Mutational analysis of a nanobody designed against a Promicromonospora peptidase

The target is a peptidase from Promicromonospora, or possibly one domain of it: MAAPEFVVQAGKVLNPWMLRVAGHVPPWVALHHVGRRSGKEYTTPLVAFAARPGEHVVAVLPLPWGSGTDWARNTMSSGTVRVTRGGHEFEVRDVRLVPAHEAVGWLAPVPAKLMSAVGVEECLVGTLHRA

The starting nanobody, numbered sequentially rather than by an antibody scheme, is: QVQLVESGGGLVQAGGSLRLSCGASGTTSNIYMMGWYRQASGKQRELVASILLDFFIYYADSVKGRFTISRDNAKNTVYLQMNSLKPEDTAVYYCKASARIDGRALKYWGQGTQVTVSS

Predicted complex (target, then binder):
Amino acid sequence: MAAPEFVVQAGKVLNPWMLRVAGHVPPWVALHHVGRRSGKEYTTPLVAFAARPGEHVVAVLPLPWGSGTDWARNTMSSGTVRVTRGGHEFEVRDVRLVPAHEAVGWLAPVPAKLMSAVGVEECLVGTLHRA
Amino acid sequence: QVQLVESGGGLVQAGGSLRLSCGASGTTSNIYMMGWYRQASGKQRELVASILLDFFIYYADSVKGRFTISRDNAKNTVYLQMNSLKPEDTAVYYCKASARIDGRALKYWGQGTQVTVSS
Repeated sequence: MAAPEFVVQAGKVLNPWMLRVAGHVPPWVALHHVGRRSGKEYTTPLVAFAARPGEHVVAVLPLPWGSGTDWARNTMSSGTVRVTRGGHEFEVRDVRLVPAHEAVGWLAPVPAKLMSAVGVEECLVGTLHRA
Repeated sequence: QVQLVESGGGLVQAGGSLRLSCGASGTTSNIYMMGWYRQASGKQRELVASILLDFFIYYADSVKGRFTISRDNAKNTVYLQMNSLKPEDTAVYYCKASARIDGRALKYWGQGTQVTVSS
């Protein structure tokens, strides 16, 4: 069983010291989502940010391929998903689709610039809770 | 301006293969994402496969393991190799490109090419 091909190809381009440095800059999480038709469980590695637009901490999940990916549709269908980061489990609740220009205003400058550079138009957003 | 032209569609029996091509012309230097969508009769257009920044690839679960997207940057061409085709793959396939011009993300679509898979 091998990692997804695009992850392997990206790793080959970056030298080992770059990967060691990137591993200390955490935006990567494991998203645990359930197939909306099959009920089957999936785990997808992806980038997620935390933000506090009001009184609650939210998880912001950029959608660089848009809301039509299987993992995005599964997450919206269930409304709640589990996320693993650094060995700790969290639950993201009340997931909704949010325009990226709105979410950019909640984020630190580096995440905001990354989303803009890639042309992210939409994000999934939900309240973040420890599992 | 970016113009996209698809080719390679057609009629094929189940289990067969087709290779779609999409050539981009015009102001192509700022294209950061190319991909394939499909629309079956009476259904919404859906994302099939996309390549971001020349190496981050997404596949829909329904096509993973059967379809392969690739890009020839020298020719600004994206390909979709479709193997083990099934009748449910029957659709019009559209090429899409996303480009960043003057800080704006602009999207371009091809005219579509019909793929019909007979049982």

Every structure and outcome described here rests on computed predictions of the interface, and no affinity has been measured.

The first variant combines L52Y and R100A. In the starting binder, Leu52 of CDR2 rests against target Pro64, Trp65 and Val118, while Arg100 of CDR3 lies on target Ala117 and hydrogen-bonds to the backbone of Ser116 and Ala117. Predicted affinity for the pair is compromised, and the starting design remains the running best. The variant has no reliable pose, so its contacts are unknown. Added bulk at position 52 or the loss of hydrogen-bond donors at position 100 could be responsible.

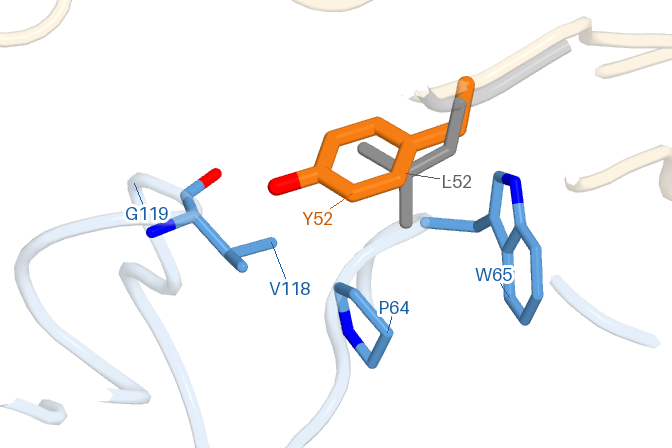
Binder mutation L52Y, superposed on the earlier design's pose, with the old side chain gray, the new one orange, and target Pro64, Trp65, Val118 and Gly119 blue. Here and below, any dashes link polar atoms that lie close in one sampled model; some don't hold up in repeat predictions, and the text doesn't count them.

R100Y changes only the arginine that bonds to the backbone of target Ser116 and Ala117. Following this mutation, the target is expected to be bound less well than by the running best. The complex cannot be modelled with confidence. Tyrosine can donate a hydrogen bond, but one hydroxyl on a rigid ring is probably a poor substitute for several donors at the end of a flexible chain.

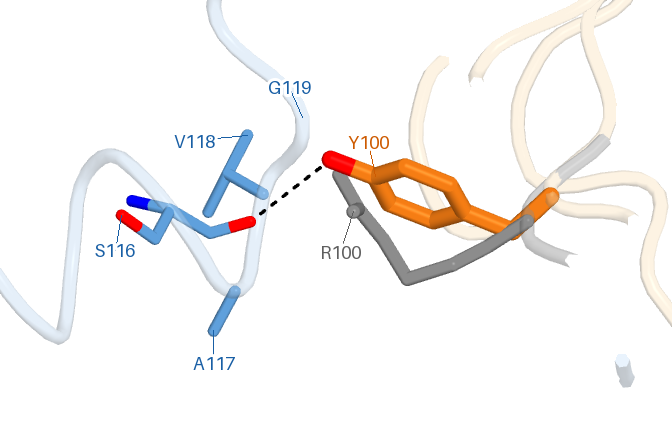
Binder mutation R100Y beside target Ser116, Ala117, Val118 and Gly119.

R100T puts a small polar residue in place of the same backbone-binding arginine. The resulting nanobody is predicted to be a looser binder than the running best. Its placement on the target is uncertain, but threonine is presumably too short to reach the backbone, suggesting that polarity alone is insufficient here.

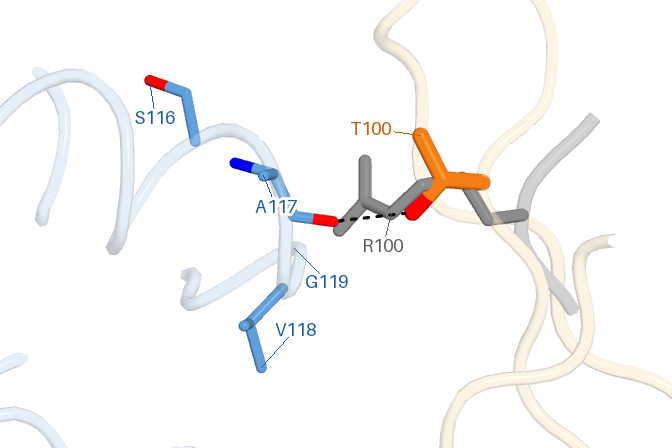
Binder mutation R100T with the target segment from Ser116 to Gly119.

I57D introduces an acid into CDR2, where Ile57 only grazes target Trp65. The substitution reduces computed affinity for the target. No dependable pose emerges, and so slight an original contact does little to explain the loss. A carboxylate may be costly to shield from water beside the tryptophan, or it may disturb the binder's local conformation.

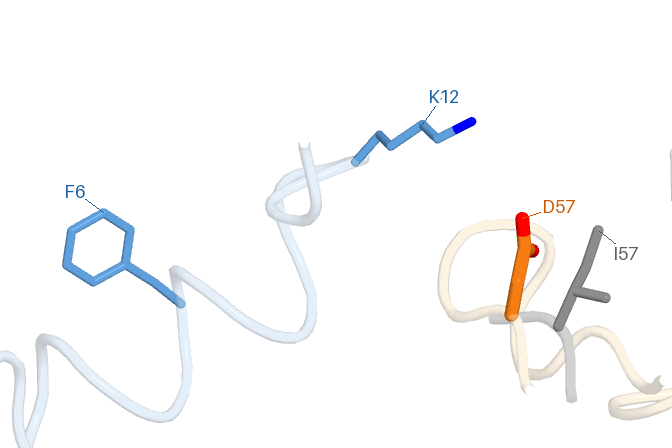
Binder mutation I57D with target Phe6 and Lys12.

The next variant pairs I57T with Y58L. Whereas binder Ile57 hardly meets target Trp65, its neighbour Tyr58 lies against target Trp65 and Thr69 and hydrogen-bonds to the backbone of Asp70. Assessed against the target, the variant shows a predicted loss in affinity. Its binding mode is unresolved. Leucine cannot make the tyrosine's hydrogen bond, which is a plausible cause, although the threonine may also contribute.

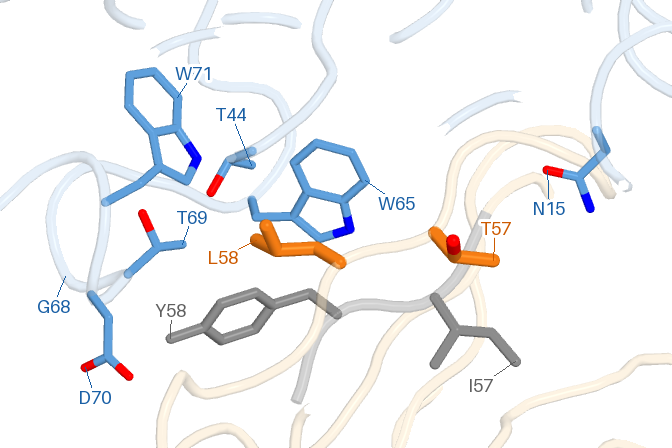
Binder mutations I57T and Y58L among target residues including Trp65, Thr69, Asp70 and Trp71.

L52F and K107F introduce two phenylalanines. One replaces the leucine against target Pro64, Trp65 and Val118, and the other the CDR3 lysine that forms a salt bridge with target Glu121. Modelled affinity for this combination is compromised. No trustworthy pose is available, but phenylalanine cannot preserve the charge pair, and a ring may fit poorly in the leucine's place. The two effects cannot be separated.

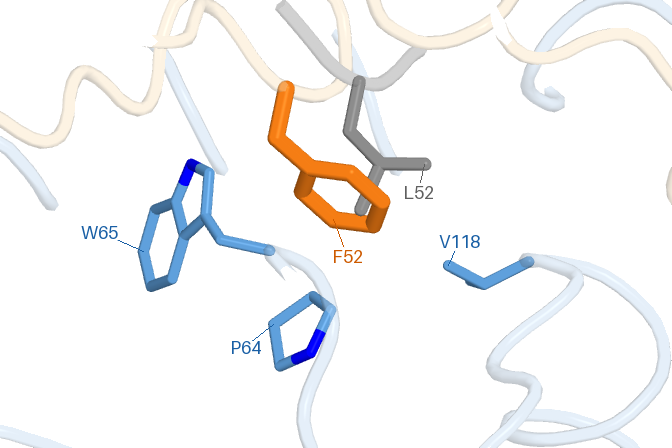
Binder mutation L52F beside target Pro64, Trp65 and Val118.

F56Q replaces a CDR2 phenylalanine that leans on target Trp65. With this mutation, the target is predicted to be bound more weakly than by the running best. The variant cannot be placed reliably. A polar amide is probably a less suitable partner for the tryptophan's broad ring than a hydrophobic side chain.

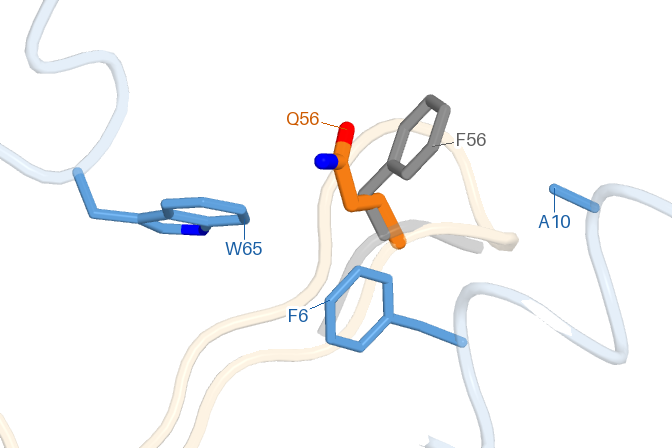
Binder mutation F56Q, superposed on the earlier design's pose, with target Phe6, Ala10 and Trp65.

F56M exchanges the same ring on target Trp65 for methionine. The resulting nanobody is predicted to be a tighter binder, and it becomes the running best. Met56 contacts target Val7, Ala10 and Trp65 and makes a backbone hydrogen bond to Trp65.

The pose also shifts. Binder Leu47 now meets target Thr69, binder Phe55 meets target Val8, and binder Tyr58 gains a hydrogen bond to target Asp70. In exchange, binder Tyr32 and Leu52 lose their packing against target Val118 and Trp65, respectively, and binder Arg100 loses its bond to the backbone of target Ala117. Since glutamine is also flexible, the benefit probably comes from combining flexibility with hydrophobicity, which may let the surrounding interface settle differently.

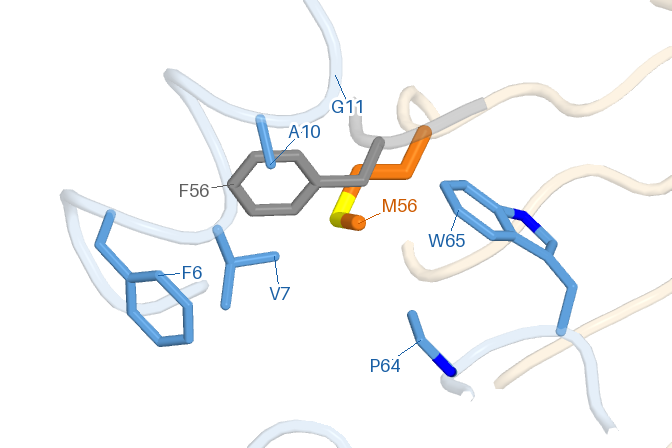
Binder mutation F56M among target residues including Val7, Ala10, Pro64 and Trp65.

With Met56 retained, R100I replaces an arginine that now hydrogen-bonds to the backbone of target Gly119. The substitution sharply reduces predicted affinity. It leaves no credible pose. The isoleucine side chain has no donor, so the result suggests that a long polar residue still matters here after the shift.

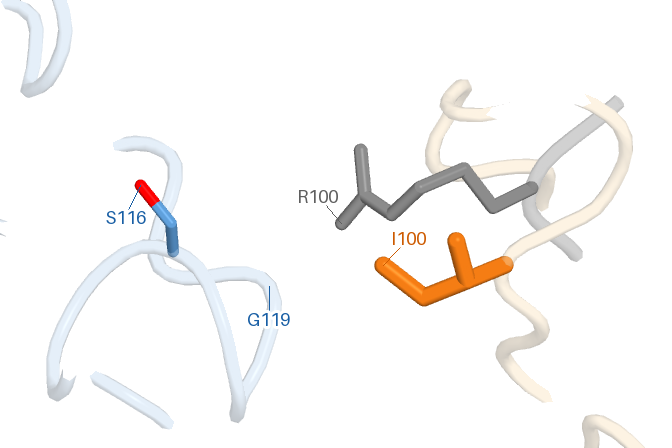
Binder mutation R100I with target Ser116 and Gly119.

Y58W enlarges the binder residue that sits against target Trp65 and Thr69 and bonds to both the backbone and side chain of Asp70. The variant shows a large loss in computed affinity. Its contacts cannot be assigned with confidence. Aromatic character is apparently insufficient, perhaps because the indole is too bulky and cannot reproduce the geometry of the tyrosine hydroxyl.

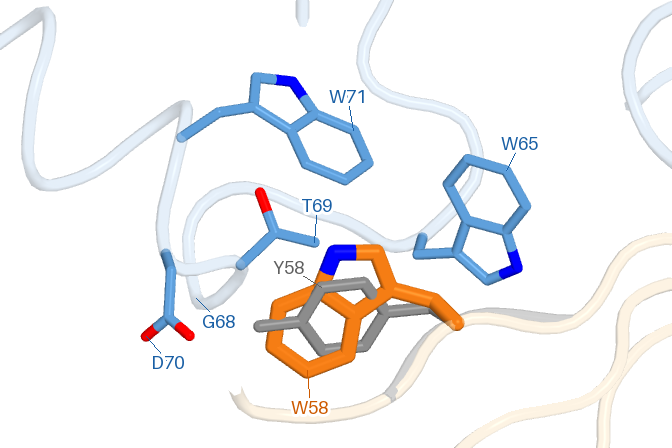
Binder mutation Y58W, superposed on the earlier design's pose, with target Trp65 and Gly68 to Trp71.

Y58L, this time alone, removes the same tyrosine from its site at target Trp65, Thr69 and Asp70. Predicted affinity is severely compromised. No reliable complex is obtained. With both a larger and a smaller replacement disfavored, the site seems to require tyrosine's particular combination of a flat ring and a terminal hydroxyl.

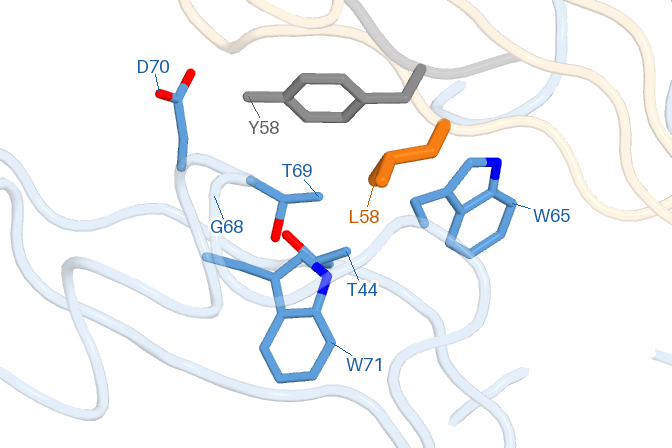
Binder mutation Y58L with target Thr44, Trp65 and Gly68 to Trp71.

Y32N, D102S and K107R are made together. Binder Tyr32, in CDR1, brushes target Val118, Gly119 and Glu121. In CDR3, Asp102 has no persistent partner on the target, and Lys107 pairs with target Glu121. Following these mutations, the target is expected to be bound better than by the running best, and all three are carried forward.

Binder Asn32 only skims target Val118, Ser102 remains without a steady contact, and Arg107 keeps the salt bridge, while binder Phe55 loses its contact with target Val8. These contacts do not explain the gain. Removing an acid from the loop that faces Glu121 could help, as could arginine's broader charged group, but no single mutation can be credited.

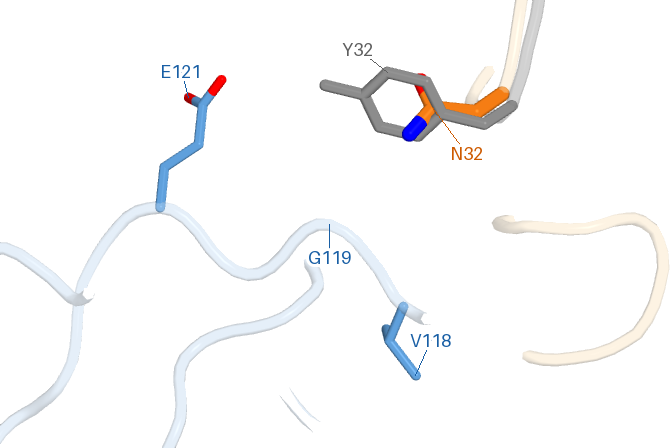
Binder mutation Y32N beside target Val118, Gly119 and Glu121.

Y58R and R100N alter both the tyrosine at target Trp65, Thr69 and Asp70 and the arginine that now rests on target Gly119. The resulting nanobody is predicted to be a far looser binder than the running best. Its pose is indeterminate. Arginine lacks the aromatic ring at position 58 and asparagine lacks the reach at position 100, so either or both may account for the loss.

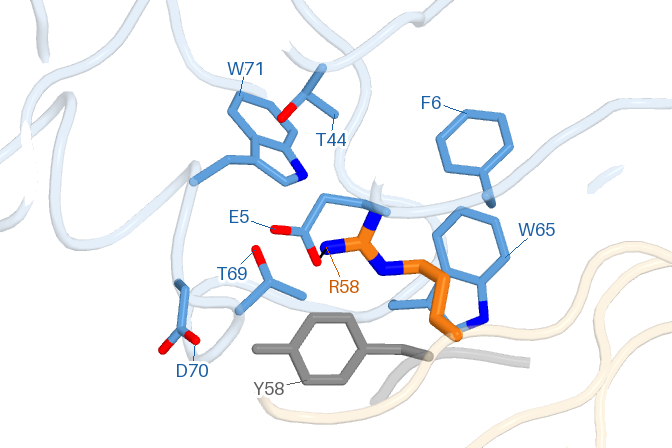
Binder mutation Y58R among target residues including Trp65, Thr69, Asp70 and Trp71.

R107W replaces the binder arginine that is paired with target Glu121. The substitution greatly reduces modelled affinity. Although no pose can be trusted, a neutral indole cannot form a salt bridge. Together with the earlier variant containing K107F, this points to a need for positive charge at position 107.

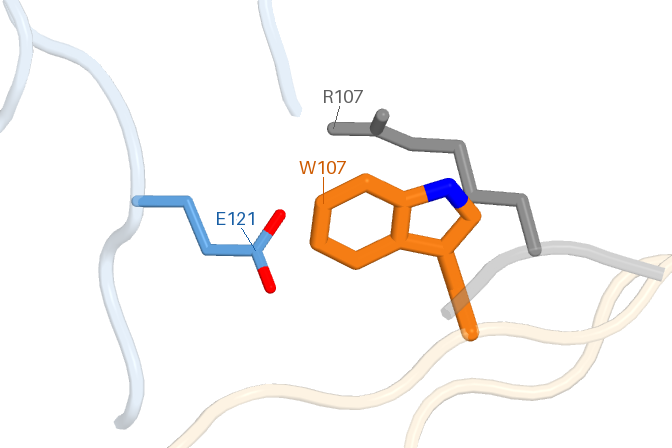
Binder mutation R107W beside target Glu121.

S98R lengthens a CDR3 serine that makes no consistent contact with the target. The variant shows a predicted gain in affinity and becomes the running best. In a shifted pose, Arg98 forms a salt bridge with target Glu121, lies against Gly119 and hydrogen-bonds to the backbone of Val118 and Gly119. Arginine probably spans a gap that serine cannot, bringing both charge and donors to a loop that offers a carboxylate and backbone carbonyls.

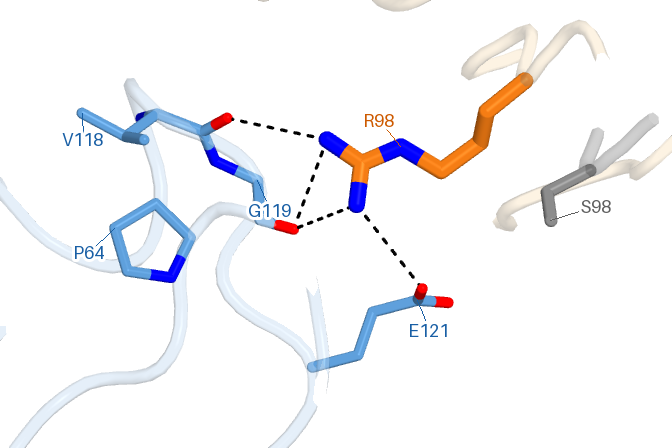
Binder mutation S98R with target Pro64, Val118, Gly119 and Glu121.

Y58L is tested on this new background, where the tyrosine still contacts target Trp65 and Thr69 and bonds to Asp70. Computed affinity is again severely compromised. No convincing pose remains, which suggests that the added CDR3 contacts cannot compensate for those of Tyr58.

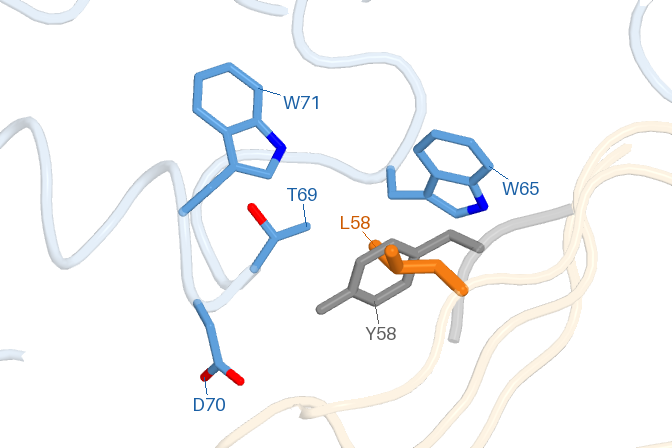
Binder mutation Y58L beside target Trp65, Thr69, Asp70 and Trp71.

I57V and A105H change two peripheral binder residues. Ile57 lightly touches target Lys12 and Trp65, and Ala105, in CDR3, just reaches target Glu121. Following these mutations, the target is predicted to be bound better, and the variant becomes the running best. Val57 stays in marginal contact with Trp65, whereas His105 settles against target Gly119 and Glu121 and hydrogen-bonds to the latter. Binder Arg100 no longer rests on Gly119. The histidine's contacts offer a plausible explanation, but its effect is not isolated from that of the valine.

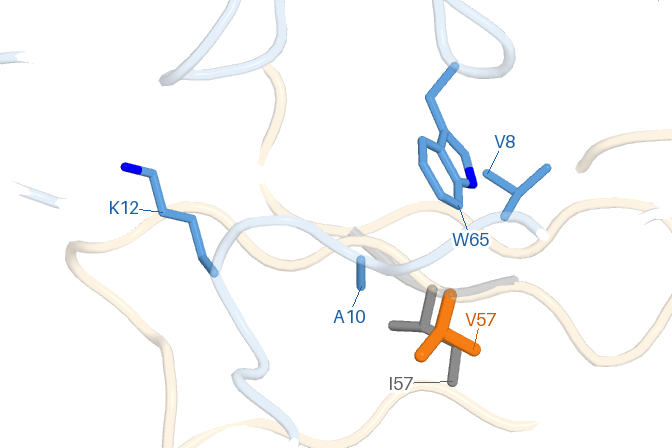
Binder mutation I57V with target Val8, Ala10, Lys12 and Trp65.

F55S and V57K make CDR2 more polar. At this stage Phe55 has no stable target contact, and Val57 only grazes target Trp65. The resulting nanobody is predicted to be a looser binder than the running best, and neither mutation is kept. Ser55 makes faint contact with target Lys12 and Val13, and Lys57 with Trp65. The pose shifts, and binder His105 loses its hydrogen bond to target Glu121, so the cost may be indirect, arising at a different part of the interface.

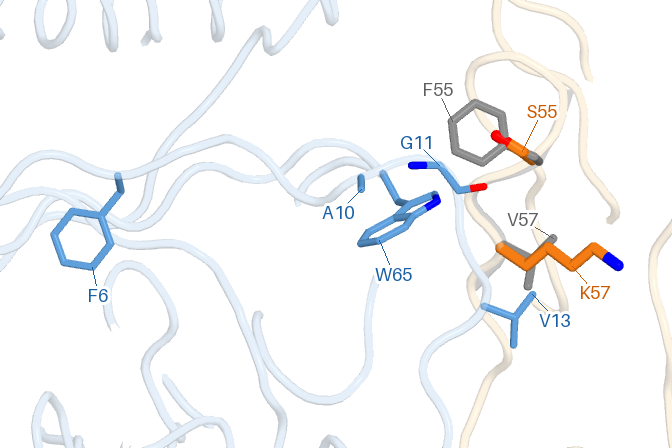
Binder mutations F55S and V57K with target Phe6, Ala10, Gly11, Val13 and Trp65.

The best design overall carries Y32N, F56M, I57V, S98R, D102S, A105H and K107R. It is predicted to bind far better than the starting nanobody, and its interface is modelled with confidence.

Its sequence is: QVQLVESGGGLVQAGGSLRLSCGASGTTSNINMMGWYRQASGKQRELVASILLDFMVYYADSVKGRFTISRDNAKNTVYLQMNSLKPEDTAVYYCKARARISGRHLRYWGQGTQVTVSS

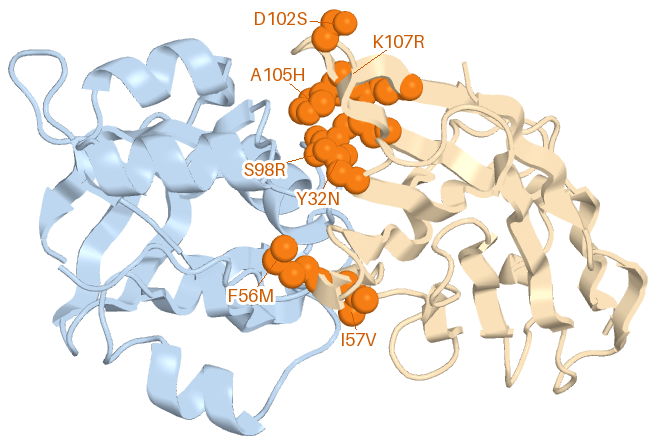
The final complex, with the target pale blue, the binder pale orange and the side chains that differ from the start shown as orange spheres.

The predictions favor a binder that engages two regions of this target with different chemistry. Around target Trp65, Thr69 and Asp70, they favor tyrosine at binder position 58, for its ring and hydrogen bonds, and flexible, hydrophobic methionine at position 56, which in the final model meets target Val8 and Trp65. Binder Leu52 covers target Pro64 and Val118. Binder Met33, Leu47 and Asp61 also contact this region, although no variant tests them.

Along the target stretch from Ser116 to Glu121, the predictions favor hydrogen-bond donors and positive charge in CDR3. Binder Arg98 and Arg107 form salt bridges with target Glu121, and binder His105 hydrogen-bonds to it. Binder Arg98 and Arg100 also reach the target backbone at Gly119 and Ser116, respectively.

The predictions disfavor every tested replacement of binder Tyr58 or Arg100, a neutral aromatic at position 107, glutamine at 56 and aspartate at 57. Aromatic residues at 52, serine at 55 and threonine or lysine at 57 also appear best avoided, although that evidence comes only from combined mutations.